Editing a minibinder against a 4Fe-4S ferredoxin-type protein

The target is a 4Fe-4S ferredoxin-type domain-containing protein from Betaproteobacteria.

Target sequence: MTKNTANIANAAACKQAPGVIVPIVNFKRCEGKADCVVVCPENVFEIRRIDAEDYQELGFFNKFKLRVHGMQVAYTPNADACMACGLCVKACPEKAITLARAA

Starting binder sequence: SESAEEKFMREYEEFMREANETIAEHKRLAEELKGMPEFSDKFKTYVRNAKIVRDFVKNEPHSLRMGMKVLKRIRRLGREVMRKAQ

Predicted starting complex, target first:
Amino acid sequence: MTKNTANIANAAACKQAPGVIVPIVNFKRCEGKADCVVVCPENVFEIRRIDAEDYQELGFFNKFKLRVHGMQVAYTPNADACMACGLCVKACPEKAITLARAA
Amino acid sequence: SESAEEKFMREYEEFMREANETIAEHKRLAEELKGMPEFSDKFKTYVRNAKIVRDFVKNEPHSLRMGMKVLKRIRRLGREVMRKAQ
Repeated sequence: MTKNTANIANAAACKQAPGVIVPIVNFKRCEGKADCVVVCPENVFEIRRIDAEDYQELGFFNKFKLRVHGMQVAYTPNADACMACGLCVKACPEKAITLARAA
Repeated sequence: SESAEEKFMREYEEFMREANETIAEHKRLAEELKGMPEFSDKFKTYVRNAKIVRDFVKNEPHSLRMGMKVLKRIRRLGREVMRKAQ
């Protein structure tokens, strides 16, 4: 006798409690175009200059690509507010975003 | 007085109309501003994203409020671009 949570699952757009499923940005694909910022209803994303540690982990050609595009990538400072709606995945023109369980 | 179902349907239809109007307006502005890529490219982004949000709500009508929030932001961002372009 185990699960009586069906009515919560019927709540309109909510698929998950906040922050259980979060977006992961692939910096090898991300070009800082900000579609994710525009569409995220919970303001999960911030476009900013890639951190030195993240940049150093990239291969040579990915570093070069980022320099050409201005070093801007999407971070997820408010990932704990993510409702797993999927808009960011659909909207990203470079397909840089996937949804995954938070670590 | 309007029922909850009637209010929802009215707001859904209004959202769809406003989304389509926004898409058309921002397409026109992207073309008008094509000589200024720093502004025109923003409207191209807003068109792409307004279409995504419109289609999302069409497929998931219970997400209407979330979609309205995003469309309102897209419209505000468009007004901000126009202020800077003047």

All structures and effects on binding here are computed estimates, presumably reasonable but never measured.

1. Is binding stronger or weaker with binder edits Y to I at position 46 and V to M at position 70? Prediction: Much weaker. In the starting binder, Y46 on helix 2 rests against target V38, and V70 on helix 3 against target V39 and P41. The candidate cannot be placed reliably on the target, perhaps because this hydrophobic patch is sensitive to side-chain shape.

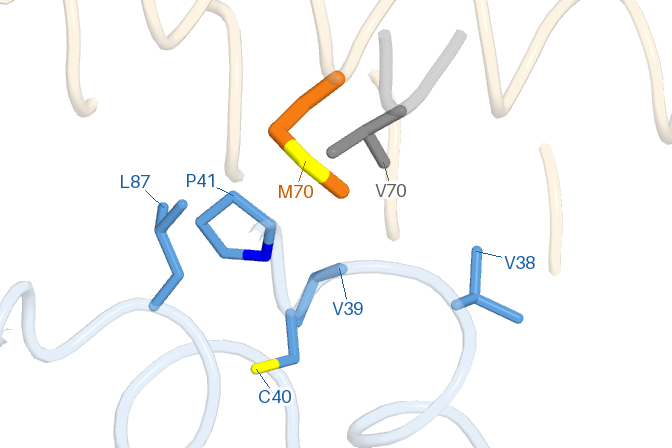
V to M at position 70, with the old side chain gray, the new one orange, and target residues including V39 and P41 blue. In every panel, a dashed line is a polar contact in that particular model; the discussion ignores those that don't recur across predictions.

2. Do M to A at position 66 and K to Y at position 69 reduce the binder's affinity? Prediction: No, it seems to rise greatly, and this candidate becomes the parent sequence. On helix 3, the smaller A66 keeps target P41 but leaves C85. Binder Y69 still lies against target P41, trading lysine's hydrogen bond to that backbone and salt bridge with target E42 for a hydrogen bond to target N43. The binder shifts, and its R73 gains a hydrogen bond to the target's V37 backbone. Either edit could underlie this apparently better seating.

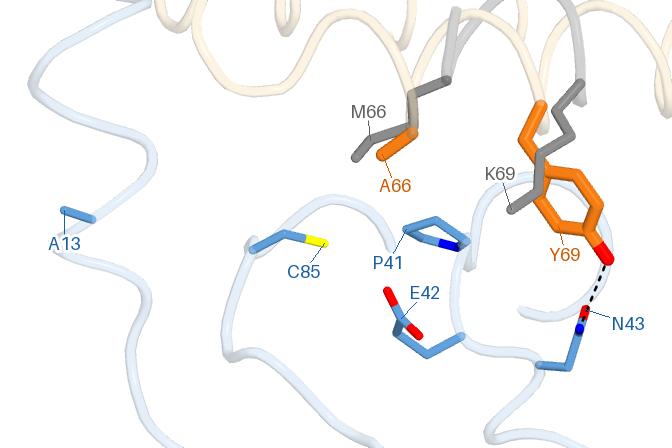
M to A at position 66 and K to Y at position 69, with target P41, E42, N43 and C85.

3. Suppose the binder takes F to M at position 56 and M to K at position 68. What happens to binding? Prediction: It probably weakens. On helix 2, F56 covers target C85 and L87, whereas methionine reaches only L87. Binder position 68 has no lasting target contact either way, so losing the broad ring is the likelier cause.

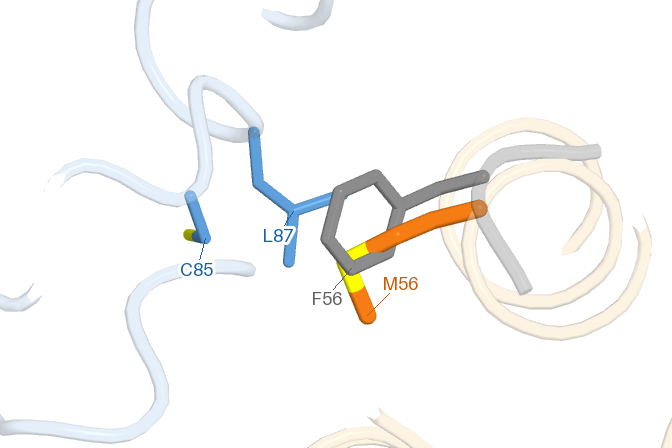
F to M at position 56, with target C85 and L87.

4. Do H to N at position 62 and R to L at position 73 give better affinity than the parent sequence has? Prediction: No, far poorer. Binder H62, in a loop, touches target A11. On helix 3, R73 lies against target V38 and hydrogen-bonds to target N43 and the backbone of V37, V38 and C40. A leucine side chain cannot form such bonds, which may be why no dependable complex emerges.

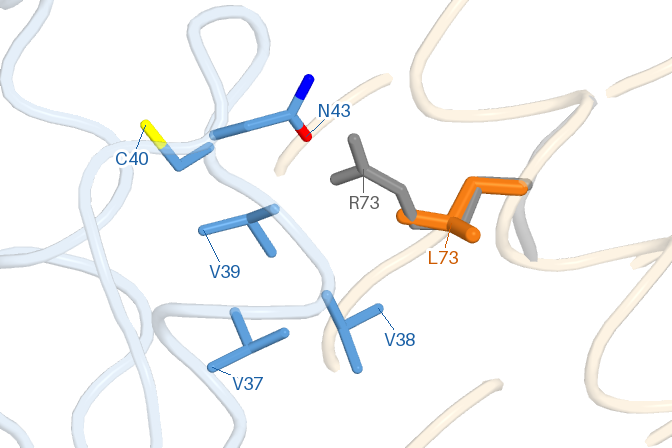
R to L at position 73, overlaid on the parent's pose, with target V37, V38, C40 and N43.

5. Which word fits binding after R to V at position 48 and R to Y at position 73: stronger or weaker? Prediction: Weaker, by a wide margin. On helix 2, R48 forms a salt bridge with target D35 and a hydrogen bond to the target's A91 backbone. With both arginines gone, the binder's placement is uncertain. Tyrosine probably cannot reproduce the spread of hydrogen bonds from binder R73.

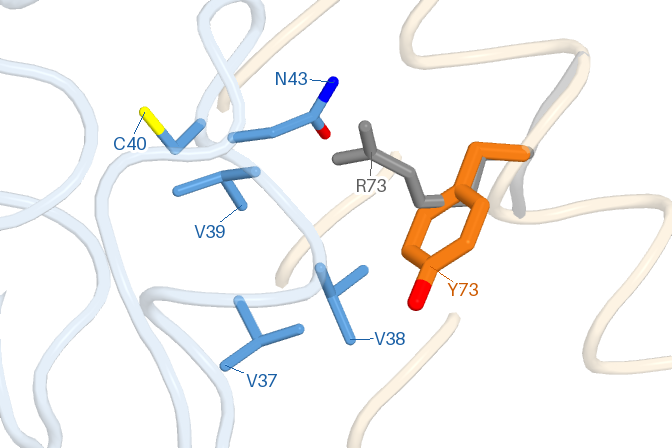
R to Y at position 73, overlaid on the parent's pose, with target V37, V38, C40 and N43.

6. Do T to I at position 45 and I to L at position 52 lower affinity? Prediction: Yes, it seems to fall. On helix 2, T45 grazes target D35, and isoleucine only brushes target K33 and D35. Binder L52 keeps target K90 and A91 and adds L87, but binder L77 loses target V38. The gain in one place may cost fit in another.

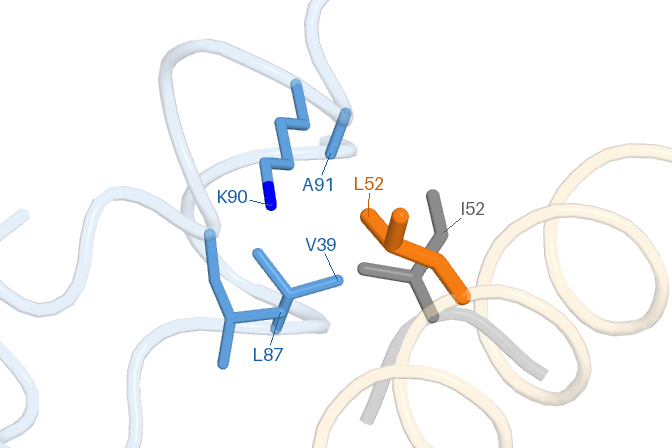
I to L at position 52, with target L87, K90 and A91.

7. If N to E at position 49 and I to M at position 74 are introduced, how does binding respond? Prediction: It likely weakens sharply. Binder N49, on helix 2, hydrogen-bonds to target D35 and nestles against D35, V38 and V39, while I74 on helix 3 touches target V38. The candidate has no trustworthy docked position. Repulsion between glutamate and target D35 is plausible, though the methionine may contribute.

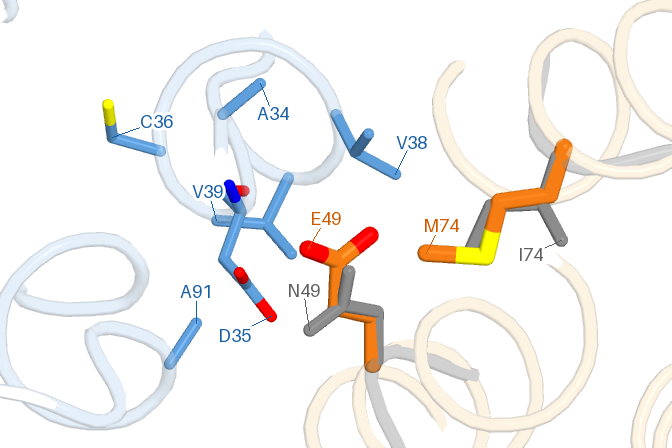
N to E at position 49 and I to M at position 74, overlaid on the parent's pose, with target D35, V38 and V39.

8. Does a candidate with F to M at position 56 and Y to K at position 69 surpass the parent sequence in affinity? Prediction: No, it falls far short. Binder M56 again loses target C85. Binder K69 regains the salt bridge with target E42 but gives up tyrosine's contacts with target P41 and N43. Neither that bridge nor a new contact between binder V53 and target L87 appears to make up for the aromatic rings.

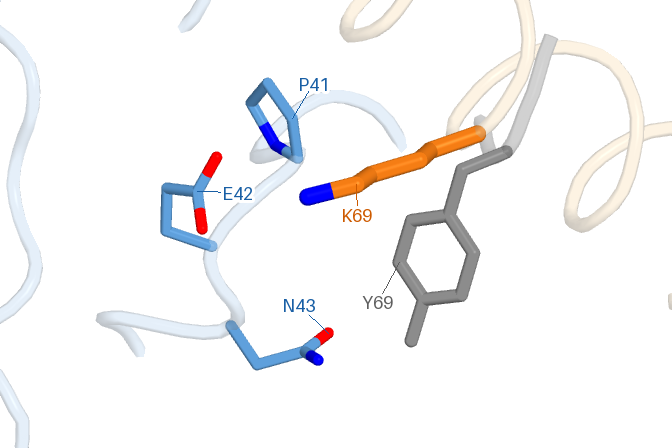
Y to K at position 69, with target P41, E42 and N43.

9. Is binding stronger or weaker after Y to W at position 69 and R to V at position 73? Prediction: Far weaker. No convincing arrangement of the complex appears. Tryptophan lacks the hydroxyl that tyrosine offers target N43, and valine cannot replace arginine's bonds to the target backbone, so either loss could matter.

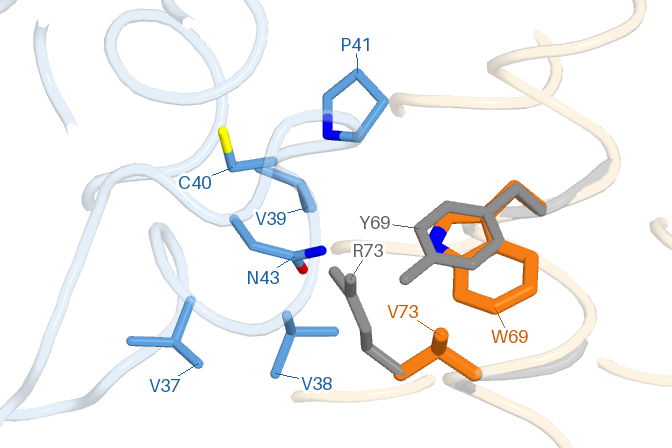
Y to W at position 69 and R to V at position 73, overlaid on the parent's pose, with target V38, P41 and N43.

10. Do R to F at position 48 and F to W at position 56 reduce affinity? Prediction: No, it seems steady, and the parent sequence stays. Binder F48 leans on target A91 without arginine's salt bridge or hydrogen bond, and binder N49 loses its hydrogen bond to target D35. The larger W56 keeps target C85 and L87 and adds P41. Extra nonpolar contact may offset the polar losses.

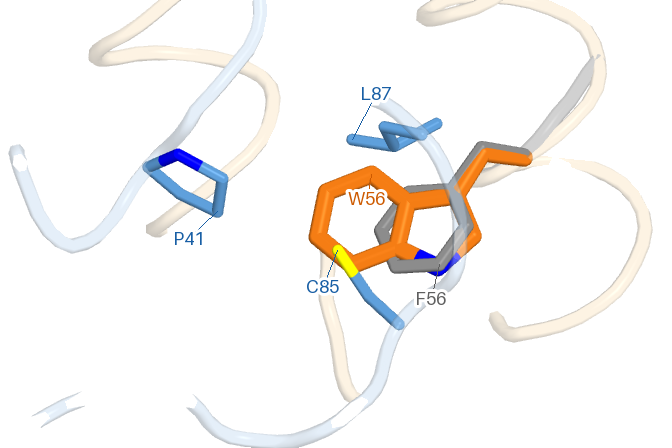
F to W at position 56, with the parent overlaid on the new pose, beside target P41, C85 and L87.

11. Suppose P to A at position 61 and I to Y at position 74 enter the binder. What becomes of binding? Prediction: Probably little changes, and neither edit is kept. Loop position 61 makes no regular target contact before or after, and Y74 meets target V38 as isoleucine does. Binder R48 loses its salt bridge with target D35, and binder N49 its packing against target D35 and V38, apparently at little net cost.

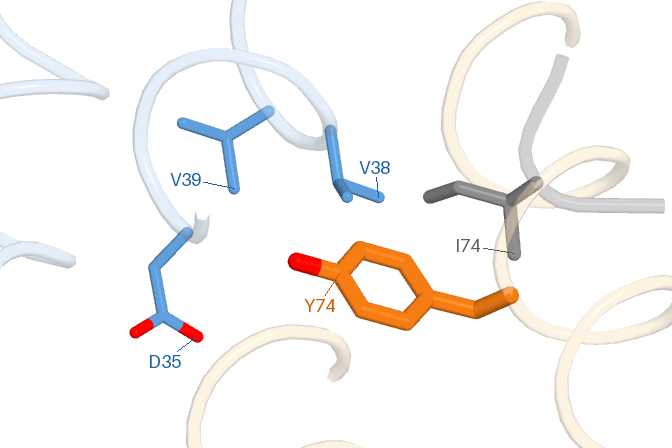
I to Y at position 74, with target D35, V38 and V39.

12. Do F to E at position 8 and R to H at position 73 improve on the parent sequence's affinity? Prediction: No, it is much poorer. On helix 1, position 8 loses a faint contact with target T5. The binder shifts, and its H73 still touches and hydrogen-bonds to target V38 but misses V37, C40 and N43. Histidine seems too short to span this site, although the glutamate may also hurt.

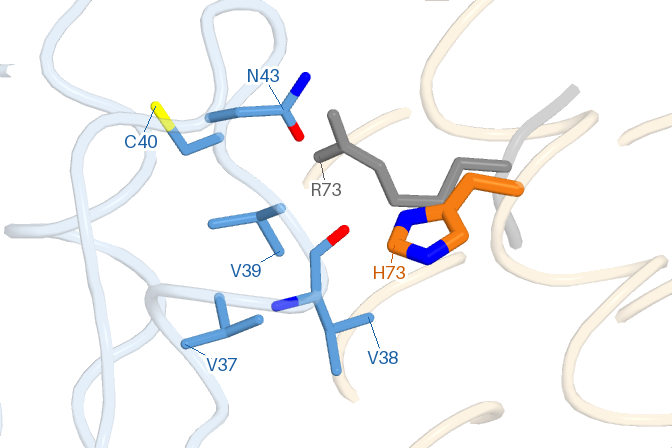
R to H at position 73, with target V37, V38, C40 and N43.

13. Stronger or weaker: how is binding with A to Y at position 66 and I to L at position 74? Prediction: Much weaker. In the parent sequence, A66 sits against target P41 and I74 against target V38, but the candidate's position is unresolved. A bulky tyrosine may crowd target P41, though leucine's different branching could also matter.

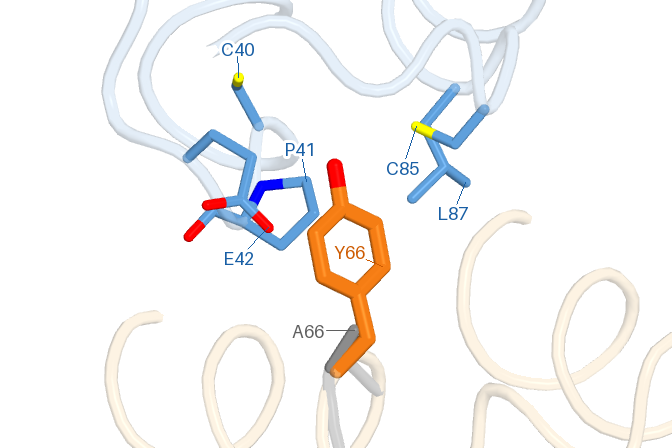
A to Y at position 66, overlaid on the parent's pose, with target P41, E42 and C85.

14. Does affinity drop with R to Y at position 48 and V to M at position 53? Prediction: Yes, it seems to. Binder Y48 rests on target A91 and preserves the backbone hydrogen bond there, but loses the salt bridge with target D35. On helix 2, V53 fits against target V39, whereas methionine merely skims target L87. Since candidates 10 and 11 tolerate losing the bridge, the valine edit is the stronger suspect.

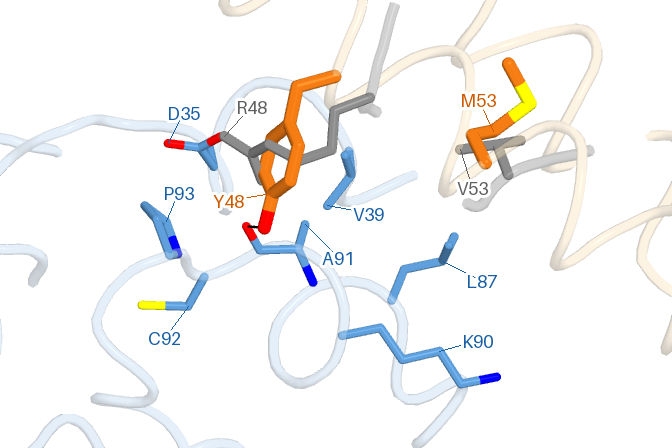
R to Y at position 48 and V to M at position 53, with target D35, V39, L87 and A91.

15. What happens to binding given H to V at position 62 and Y to S at position 69? Prediction: It probably weakens. Binder V62 loses histidine's contact with target A11, and S69 loses target P41 and N43. Serine has a hydroxyl but presumably lacks the reach and flat surface of tyrosine.

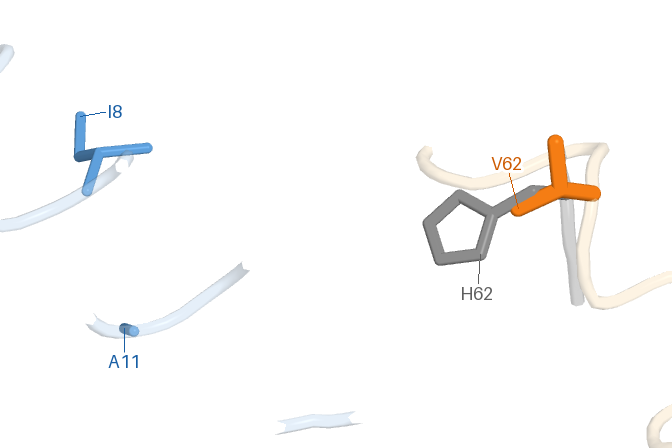
H to V at position 62, with target I8 and A11.

16. Do E to Y at position 5 and T to D at position 45 give better affinity than the parent sequence has? Prediction: Yes, better affinity, and this candidate becomes the parent sequence. Position 5, on helix 1, has no persistent target contact with either residue. Binder D45 replaces threonine's light touch on target D35 with a nearby like charge, normally unfavorable. The contacts do not explain this gain.

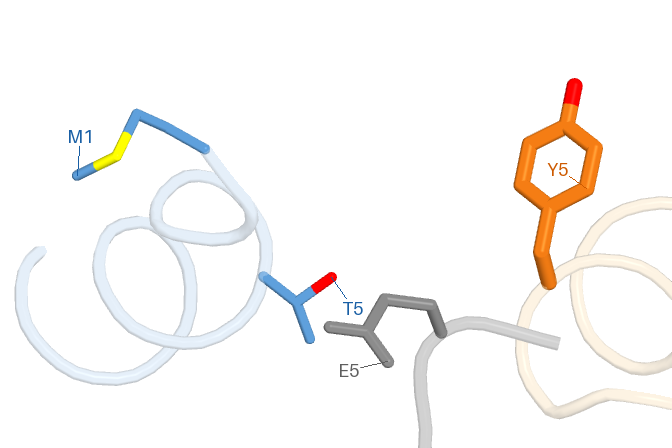
E to Y at position 5, with target M1 and T5.

17. Do N to R at position 49 and R to I at position 73 make binding stronger or weaker? Prediction: Far weaker. The candidate has no reliable placement. Arginine could complement target D35 in charge yet may be too large for the niche binder N49 fills, while isoleucine cannot supply the hydrogen bonds of binder R73.

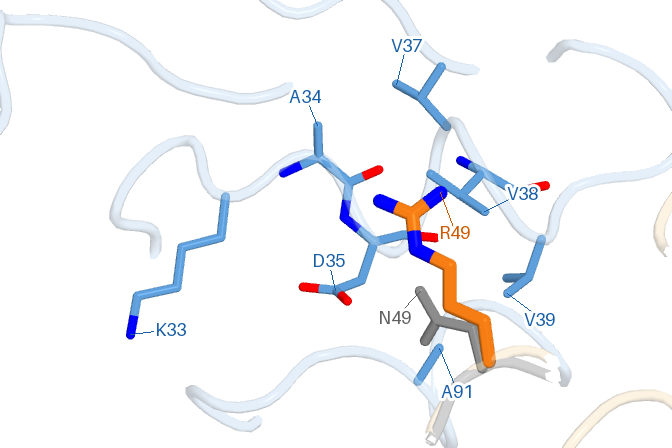
N to R at position 49, overlaid on the parent's pose, with target D35, V38 and V39.

The best design is candidate 16, predicted to bind far better than the start. It carries E to Y at position 5, T to D at position 45, M to A at position 66 and K to Y at position 69.

Final sequence: SESAYEKFMREYEEFMREANETIAEHKRLAEELKGMPEFSDKFKDYVRNAKIVRDFVKNEPHSLRAGMYVLKRIRRLGREVMRKAQ

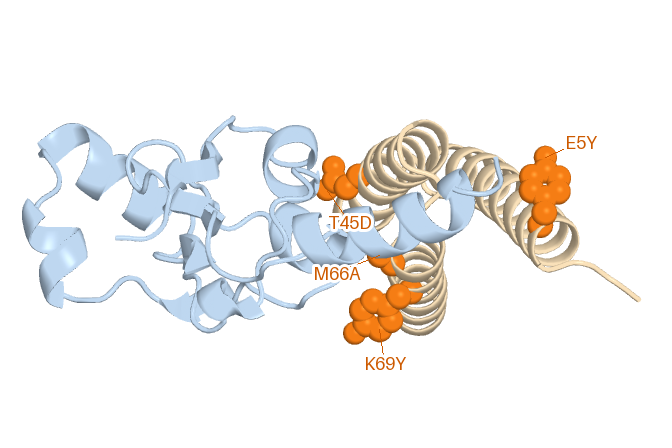
The final complex, with the target pale blue, the binder pale orange, and side chains differing from the start as orange spheres.

What does this target want from a binder? Edits come in pairs, so individual preferences are inferred. The predictions most consistently favor arginine at binder position 73, bonding to target N43 and the backbone of V37, V38 and C40; every candidate replacing it fares far worse. Around target P41, they favor a small residue at binder position 66 and tyrosine at 69.

On helix 2, they favor neutral, compact N49 beside target D35, I52 against target K90 and A91, and an aromatic ring at 56 over target C85 and L87. Binder V53 and V70 suit target V39. Positions 48 and 74 can accept aromatic residues in some pairings, and binder Y5 with D45 is favored for unclear reasons. The predictions discourage bulk at 66, glutamate or arginine at 49, and methionine at 53, 56 or 70.